# Mutating a nanobody against a sulfur carrier protein

The target is a sulfur carrier protein from Bacillota, or possibly one domain of it. The site spans strands, a helix and adjoining loops, mixing hydrophobic side chains with charged ones.

Target sequence: MIKVIIAVDENQKTFQTNFKDMTILELADELGIHKNTIGAVLVDGVPKKLHEKIRDNTEIYVLPILSGG

Starting nanobody sequence: EVQLLESGGGEVQPGGSLRLSCAASGFTVSSRYMSWYRQAPGKQREWVSTISRRGTLMYAESVKGRFTISRDNAKNTLYLQMSSLRAEDTAVYYCATTEGGYGPPDDEDNYDYWGQGTLVTVKP

Here is the predicted structure of the unmutated complex.
């Protein structure tokens, strides 16, 4: 399972997903997260690019593009 | 016309299991993003689980490890296998799908079609 945490203002949303061979961007698309809303992604606390592959048993933290930015 | 019909609800003891079904018509279940939602008395409707067209399975934190979403394309039916049921799982359960909308699975405003619901009651 992969835990996906999406920061929304001062709150966050959490999704538990099965592993599939896909990129971070492809997983975001499956979760209905438009790529133009993504500011940064951390995988187990390490910054990653959207084209990188997901790994099973990880935590993916999605930070939105913030105003001012 | 798109229609969704839930069934399989009922009364169950704590720790018990139940399988919900959502029979779909007017579209193929594998062609759309499909979700289960639930609404307990006096509470807001909340997202439970989603299956994407590509077979990505998604779960709310509160049901992880206890609920399993699946579909049977031959029967054109979406399922929710529930186990280790608790009193907090008592709710009317709805299946839902989109025409092709965009947004996270837990945003109920993204869903264009809803079933009428099936009641699950977890007894003391």
């Amino acid at each position: 399972m992969i835990k996906v945490i999406i920061a929304v203002d001062e709150n966050q949303k959490t999704f538990q997903t099965n592993f599939k061979d896909m990129t971070i961007l492809e997983l975001a698309d499956e979760l209905g997260i438009h790529k133009n809303t993504i500011g940064a992604v951390l995988v187990d606390g390490v910054p990653k690019k959207l084209h990188e592959k997901i790994r099973d048993n990880t935590e993916i933290y999605v930070l939105p593009i913030l105003s001012g930015g | 016309e798109v229609q969704l019909l839930e069934s399989g609800g009922g009364e169950v003891q704590p720790g018990g299991s139940l399988r919900l079904s959502c029979a779909a018509s007017g579209f193929t279940v594998s062609s759309r993003y499909m979700s289960w939602y639930r609404q307990a008395p006096g509470k807001q409707r909340e997202w439970v689980s989603t299956i994407s067209r590509r077979g990505t399975l998604m779960y709310a934190e509160s049901v992880k490890g206890r609920f399993t979403i699946s579909r049977d394309n031959a029967k054109n039916t979406l399922y929710l296998q529930m186990s280790s049921l608790r009193a907090e799982d008592t709710a009317v359960y709805y299946c839902a799908t989109t025409e092709g909308g965009y947004g996270p699975p837990d945003d109920e405003d993204n869903y264009d079609y809803w079933g009428q619901g099936t009641l699950v009651t977890v007894k003391p």

All structures and binding outcomes here come from computation, not experiment.

In the starting model, the binder's second complementarity-determining region (CDR2) pairs its backbone with the target's, Leu57 with target Asn18 and Tyr59 with target Gln16. Binder Ser52, Arg54, Thr56 and Met58 gather around target Glu30. CDR3 reaches target Lys13, Phe15 and the stretch from Leu31 to His34, while the framework meets target Thr14, Phe15 and Gln16. Each variant is compared with the parent sequence, meaning the best design so far.

## Leucine 57 to threonine and methionine 58 to aspartate

With Thr57 and Asp58, the variant scores far below the parent sequence. Binder Leu57 originally rests against target Asn18, and Met58 against target Thr17, Glu30 and Leu31. The variant cannot be placed reliably on the target. A carboxylate may be unwelcome between an acidic residue and a hydrophobic one, although either mutation could be responsible.

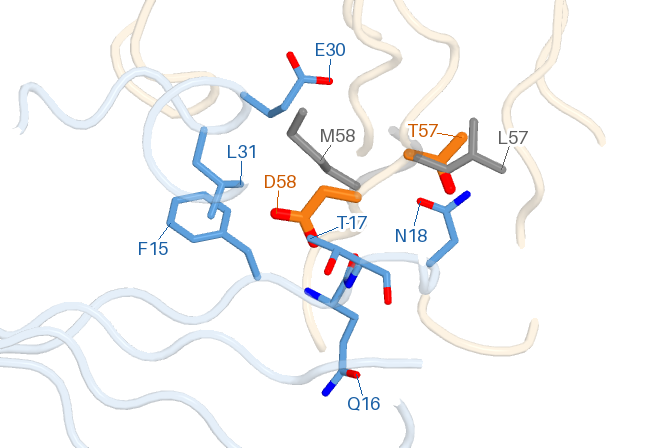
Leucine 57 to threonine and methionine 58 to aspartate are overlaid on the parent pose near target Thr17, Asn18, Glu30 and Leu31, with old side chains gray, new ones orange and target residues blue. These views use one predicted model apiece and draw its polar contacts as dashes; the text goes by what most predictions agree on, which may be fewer bonds.

## Leucine 57 to threonine and aspartate 106 to leucine

Combining Thr57 with Leu106 is predicted to impair binding severely. In the parent, binder Asp106 lies against target Lys13 and Phe15 and forms a salt bridge with the lysine. Leucine cannot supply that charge, and threonine offers target Asn18 less packing surface. No dependable complex emerges, and the two effects cannot be separated.

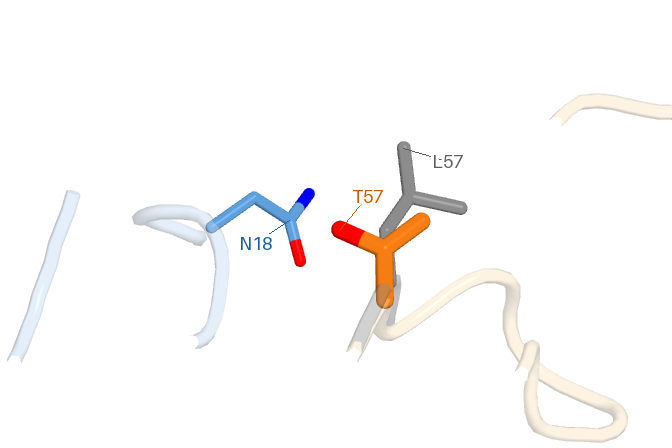
Leucine 57 to threonine is shown beside target Asn18.

## Aspartate 106 to glutamate

Glutamate at position 106 scores far below the parent. It keeps the charge that pairs with target Lys13 and adds only a methylene group, yet the binding mode becomes uncertain. The extra reach may suit the local geometry poorly, but there are no reliable contacts to confirm this.

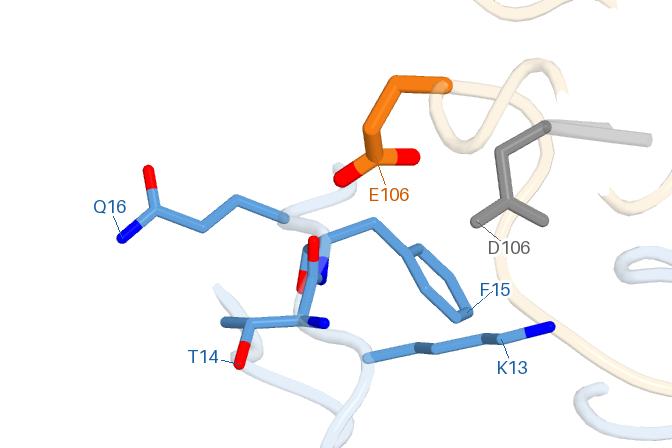
Aspartate 106 to glutamate is shown with target Lys13 through Gln16.

## Methionine 58 to threonine

Threonine at position 58 is predicted to impair binding greatly, and the model settles on no convincing arrangement. Methionine spans target Thr17, Glu30 and Leu31, a surface that the shorter, more polar threonine probably covers poorly.

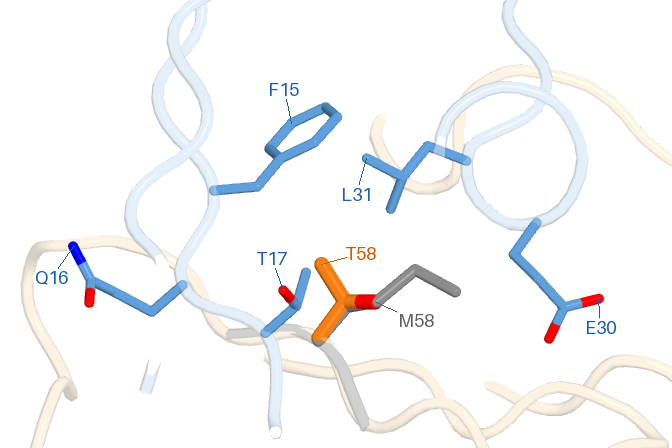
Methionine 58 to threonine appears among target Phe15, Thr17, Glu30 and Leu31.

## Proline 105 to tryptophan

The Trp105 variant scores below the parent. Like proline, tryptophan contacts target Phe15 and Leu31, but its surroundings shift. Binder Met58 trades target Thr17 and Glu30 for Phe15, binder Tyr102 leaves target Gly32, and binder Leu57 gains a backbone hydrogen bond to target Thr17. The bulky ring may disturb more useful packing than it adds.

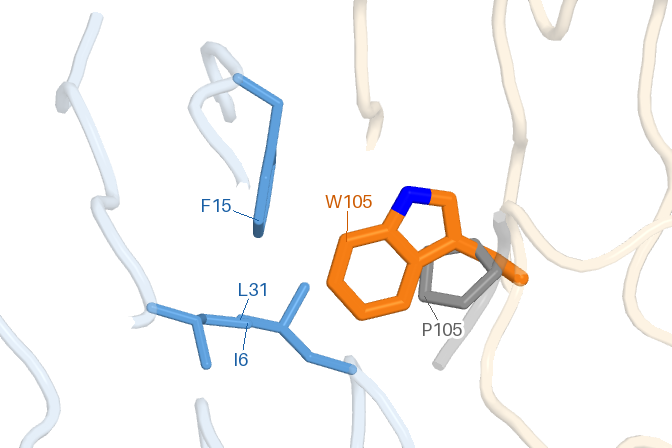
Proline 105 to tryptophan is shown with target Ile6, Phe15 and Leu31.

## Tyrosine 33 to valine and glycine 55 to proline

Together, Val33 and Pro55 score far below the parent and leave the complex poorly defined. Binder Tyr33 only grazes target Glu30 through Gly32, as Gly55 does target Asn18 and Lys20, so direct contacts explain little. Proline restricts the backbone and could distort the CDR2 turn, though its effect is not isolated.

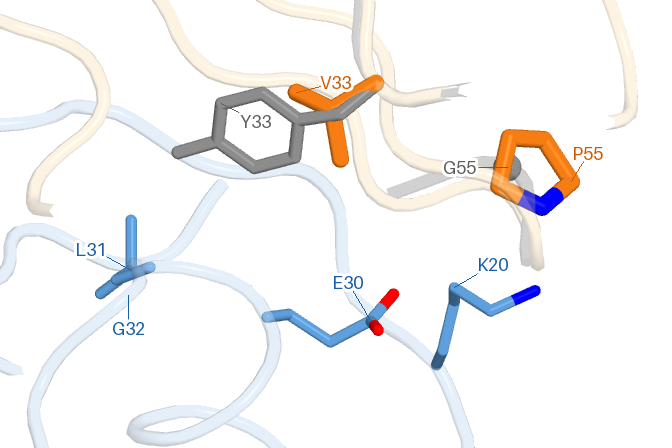
Tyrosine 33 to valine and glycine 55 to proline are overlaid on the parent pose near target Lys20 and Glu30 through Gly32.

## Threonine 56 to tyrosine

Tyrosine at position 56 is predicted to impair binding sharply. The parent's threonine both hydrogen bonds to target Glu30 and nestles against it, whereas the variant has no trustworthy placement. Tyrosine also carries a hydroxyl, but its ring probably holds that group too far out.

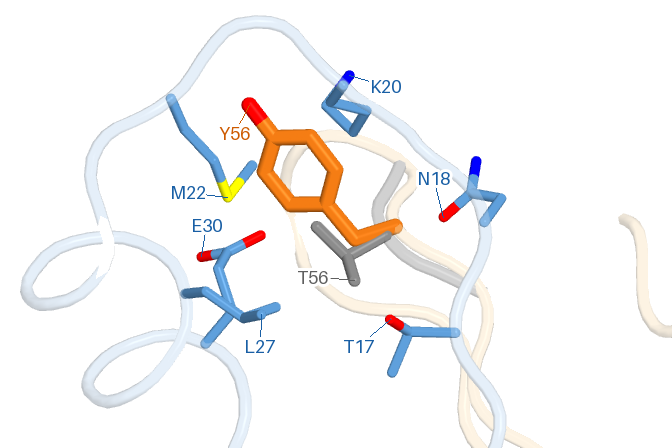
Threonine 56 to tyrosine is overlaid on the parent pose near target Asn18, Met22 and Glu30.

## Aspartate 106 to tyrosine

The Tyr106 variant scores about level with the parent and is not carried forward. The salt bridge disappears, but the ring keeps contact with target Lys13 and Phe15 and reaches Ile6. Binder Gly55 and Leu57 gain backbone hydrogen bonds to target Asn18 and Thr17, respectively. Meanwhile, binder Met58 loses target Thr17 and Glu30, and binder Pro105 loses target Phe15. Gains and losses appear to cancel.

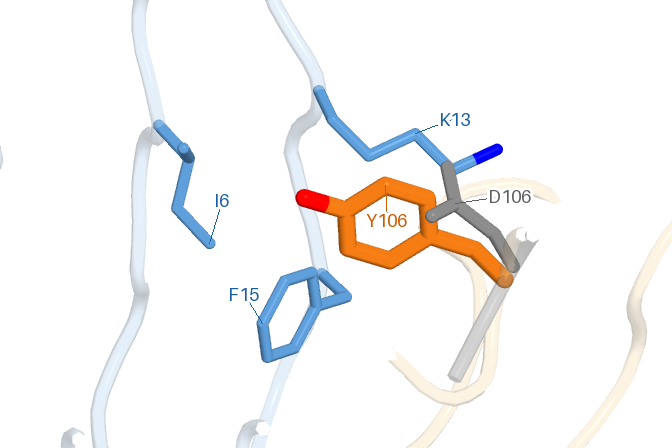
Aspartate 106 to tyrosine appears beside target Ile6, Lys13 and Phe15.

## Tyrosine 33 to phenylalanine and proline 105 to arginine

Pairing Phe33 with Arg105 is predicted to impair binding. Arginine hydrogen bonds to the backbone of target Asp29 and Glu30 and retains Leu31, but gives up proline's contact with Phe15. Binder Phe33 merely brushes target Glu30, while binder Met58 and Tyr59 lose target Thr17 and Met1, respectively. The new polar bonds apparently fail to offset the lost packing or the missing tyrosine hydroxyl.

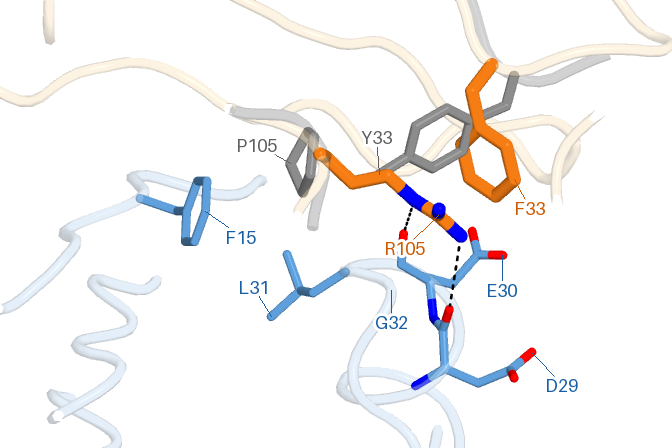
Tyrosine 33 to phenylalanine and proline 105 to arginine are shown with target Phe15 and Asp29 through Gly32.

## Serine 52 to isoleucine

Isoleucine at position 52 scores far below the parent, with no credible bound structure. Serine donates a hydrogen bond to target Glu30. Isoleucine cannot, and probably crowds the carboxylate with nonpolar atoms.

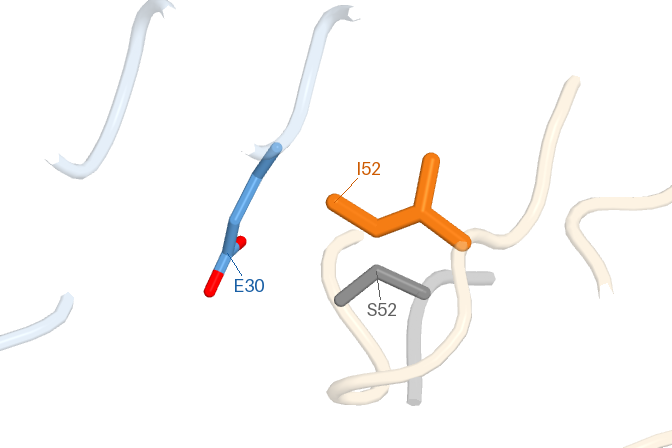
Serine 52 to isoleucine is shown beside target Glu30.

## Threonine 56 to serine

Serine at position 56 is predicted to impair binding heavily, and the nanobody's placement becomes unreliable. A hydroxyl remains available for target Glu30, but the methyl group is gone. Taken with the tyrosine result, this suggests that threonine's compact, branched shape supplies packing and orients the hydrogen bond.

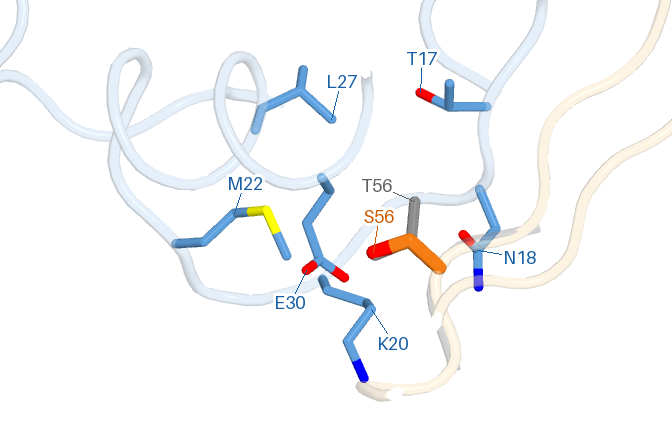
Threonine 56 to serine is overlaid on the parent pose near target Asn18, Met22 and Glu30.

## Serine 52 to tyrosine and arginine 54 to asparagine

The variant carrying Tyr52 and Asn54 scores far below the parent and lacks a clear binding mode. Both original residues engage target Glu30, and binder Arg54 also makes a backbone hydrogen bond with target Lys20. Added bulk, the loss of positive charge near the glutamate, or both could account for the drop.

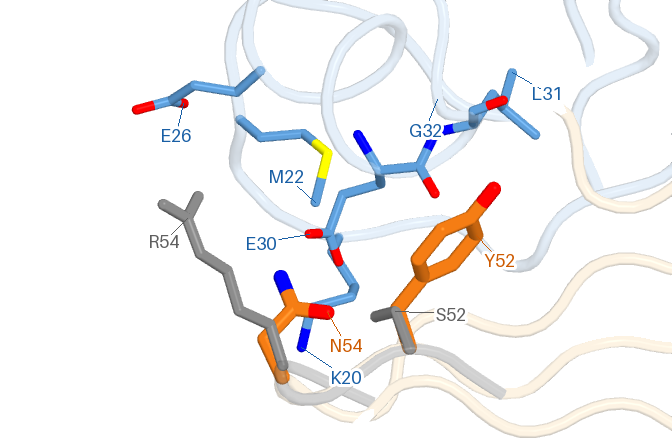
Serine 52 to tyrosine and arginine 54 to asparagine are overlaid on the parent pose near target Lys20, Glu26 and Glu30.

## Proline 105 to isoleucine

Isoleucine at position 105 scores above the parent, and this variant becomes the new parent sequence. It preserves the packing against target Phe15 and Leu31 and adds a hydrogen bond between its backbone and that of Leu31. Proline has no amide hydrogen to donate. Tryptophan and arginine have one but do not form this bond, so a moderately sized hydrophobic side chain probably helps position the backbone.

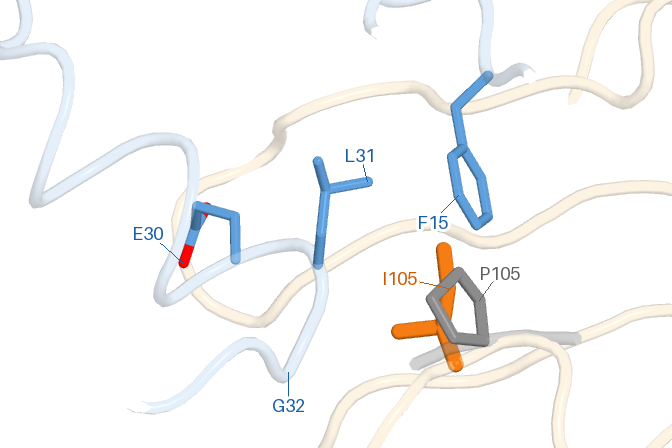
Proline 105 to isoleucine appears with target Phe15 and Glu30 through Gly32.

## Methionine 58 to isoleucine and tyrosine 102 to glutamine

Introducing Ile58 and Gln102 is predicted to improve binding, and both join the parent sequence. Isoleucine keeps target Thr17 and Leu31 and exchanges Glu30 for Phe15, plausibly a better partner for a nonpolar side chain. Before mutation, binder Tyr102 hydrogen bonds to target Asp29 and the Ile33 backbone and lies against Gly32 and His34. Glutamine only skims target His34. The tyrosine contacts therefore seem dispensable here, although neither mutation can be credited alone.

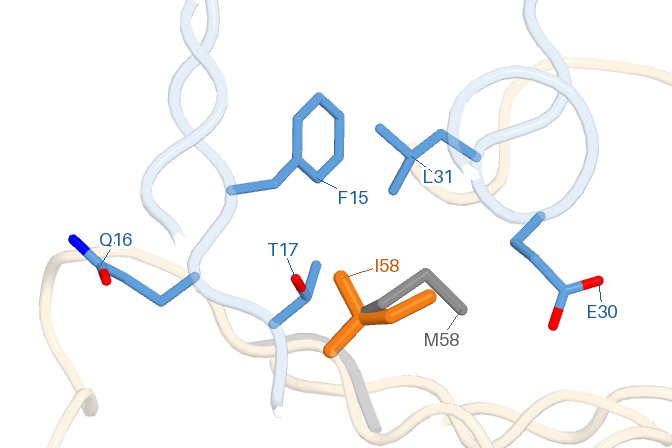
Methionine 58 to isoleucine is shown among target Phe15, Thr17, Glu30 and Leu31.

## Glycine 101 to leucine

The Leu101 variant scores above the parent and replaces it. Glycine has no persistent contact, and leucine makes only a glancing one with target Gly32. Elsewhere, binder Tyr33 gains a hydrogen bond to the backbone of target Glu30. The benefit may be indirect, with leucine restraining CDR3 or helping to position the tyrosine.

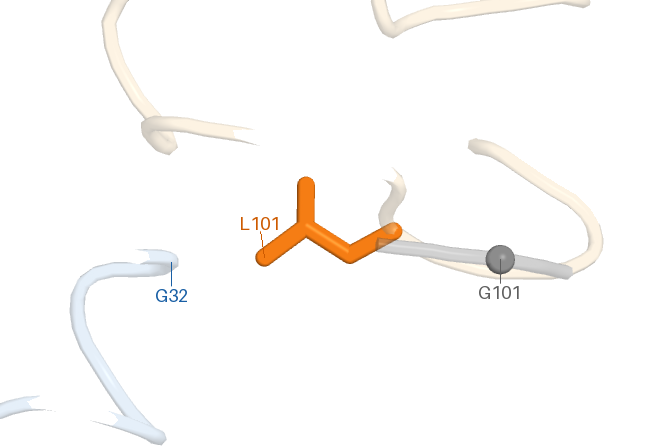
Glycine 101 to leucine is shown beside target Gly32.

## Leucine 101 to glutamate and aspartate 106 to histidine

With Glu101 and His106, the variant scores below the parent. Glutamate loses leucine's light touch on target Gly32, and binder Tyr33 loses its bond to target Glu30. Histidine stays against target Lys13 and Phe15 without the salt bridge. A new contact between binder Trp47 and target Lys13 apparently does not compensate, and either mutation may carry the cost.

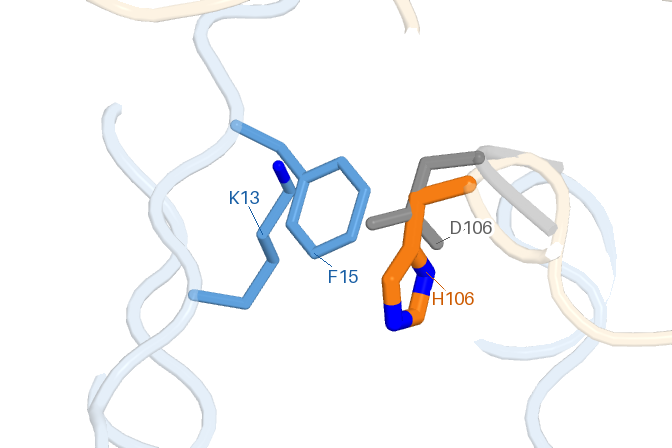
Aspartate 106 to histidine appears beside target Lys13 and Phe15.

## The resulting design and what the target favors

The best design combines methionine 58 to isoleucine, glycine 101 to leucine, tyrosine 102 to glutamine and proline 105 to isoleucine. It scores far above the starting nanobody, and its interface is predicted with confidence.

Final sequence: EVQLLESGGGEVQPGGSLRLSCAASGFTVSSRYMSWYRQAPGKQREWVSTISRRGTLIYAESVKGRFTISRDNAKNTLYLQMSSLRAEDTAVYYCATTEGLQGPIDDEDNYDYWGQGTLVTVKP

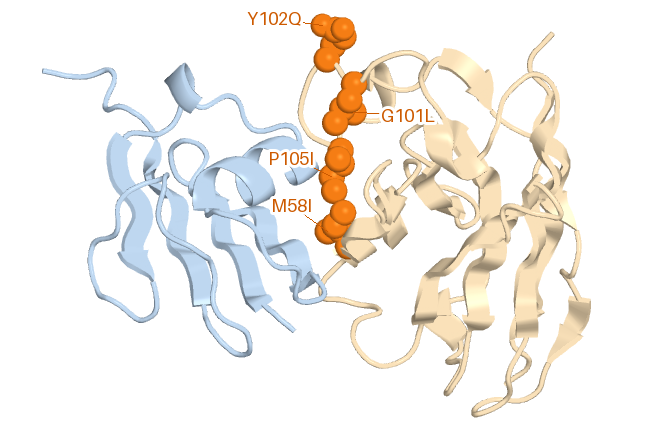
The final complex shows the target in pale blue and the binder in pale orange, with side chains that differ from the start as orange spheres.

The predictions favor a binder that pairs its CDR2 backbone, at Leu57 and Tyr59, with target Asn18 and Gln16, and offers small hydroxyl side chains to target Glu30. Binder Ser52 and Thr56 are best retained, since every tested replacement, even serine for threonine, scores far below its parent. Binder Arg54 and Tyr33 complete the glutamate's surroundings.

Against target Phe15 and Leu31, the models prefer medium-sized hydrophobic residues: isoleucine at binder positions 58 and 105, with framework Trp47 also covering the phenylalanine. Variants with polar or charged residues at either position, or tryptophan at 105, score below their parents. At the edge of the interface, binder position 101 favors leucine over glycine despite little direct contact.

Beside target Lys13, the predictions support aspartate at binder position 106 for its salt bridge, or tyrosine, which scores comparably in the starting design with broader packing. They argue against glutamate there, so conserving the charge alone is not enough.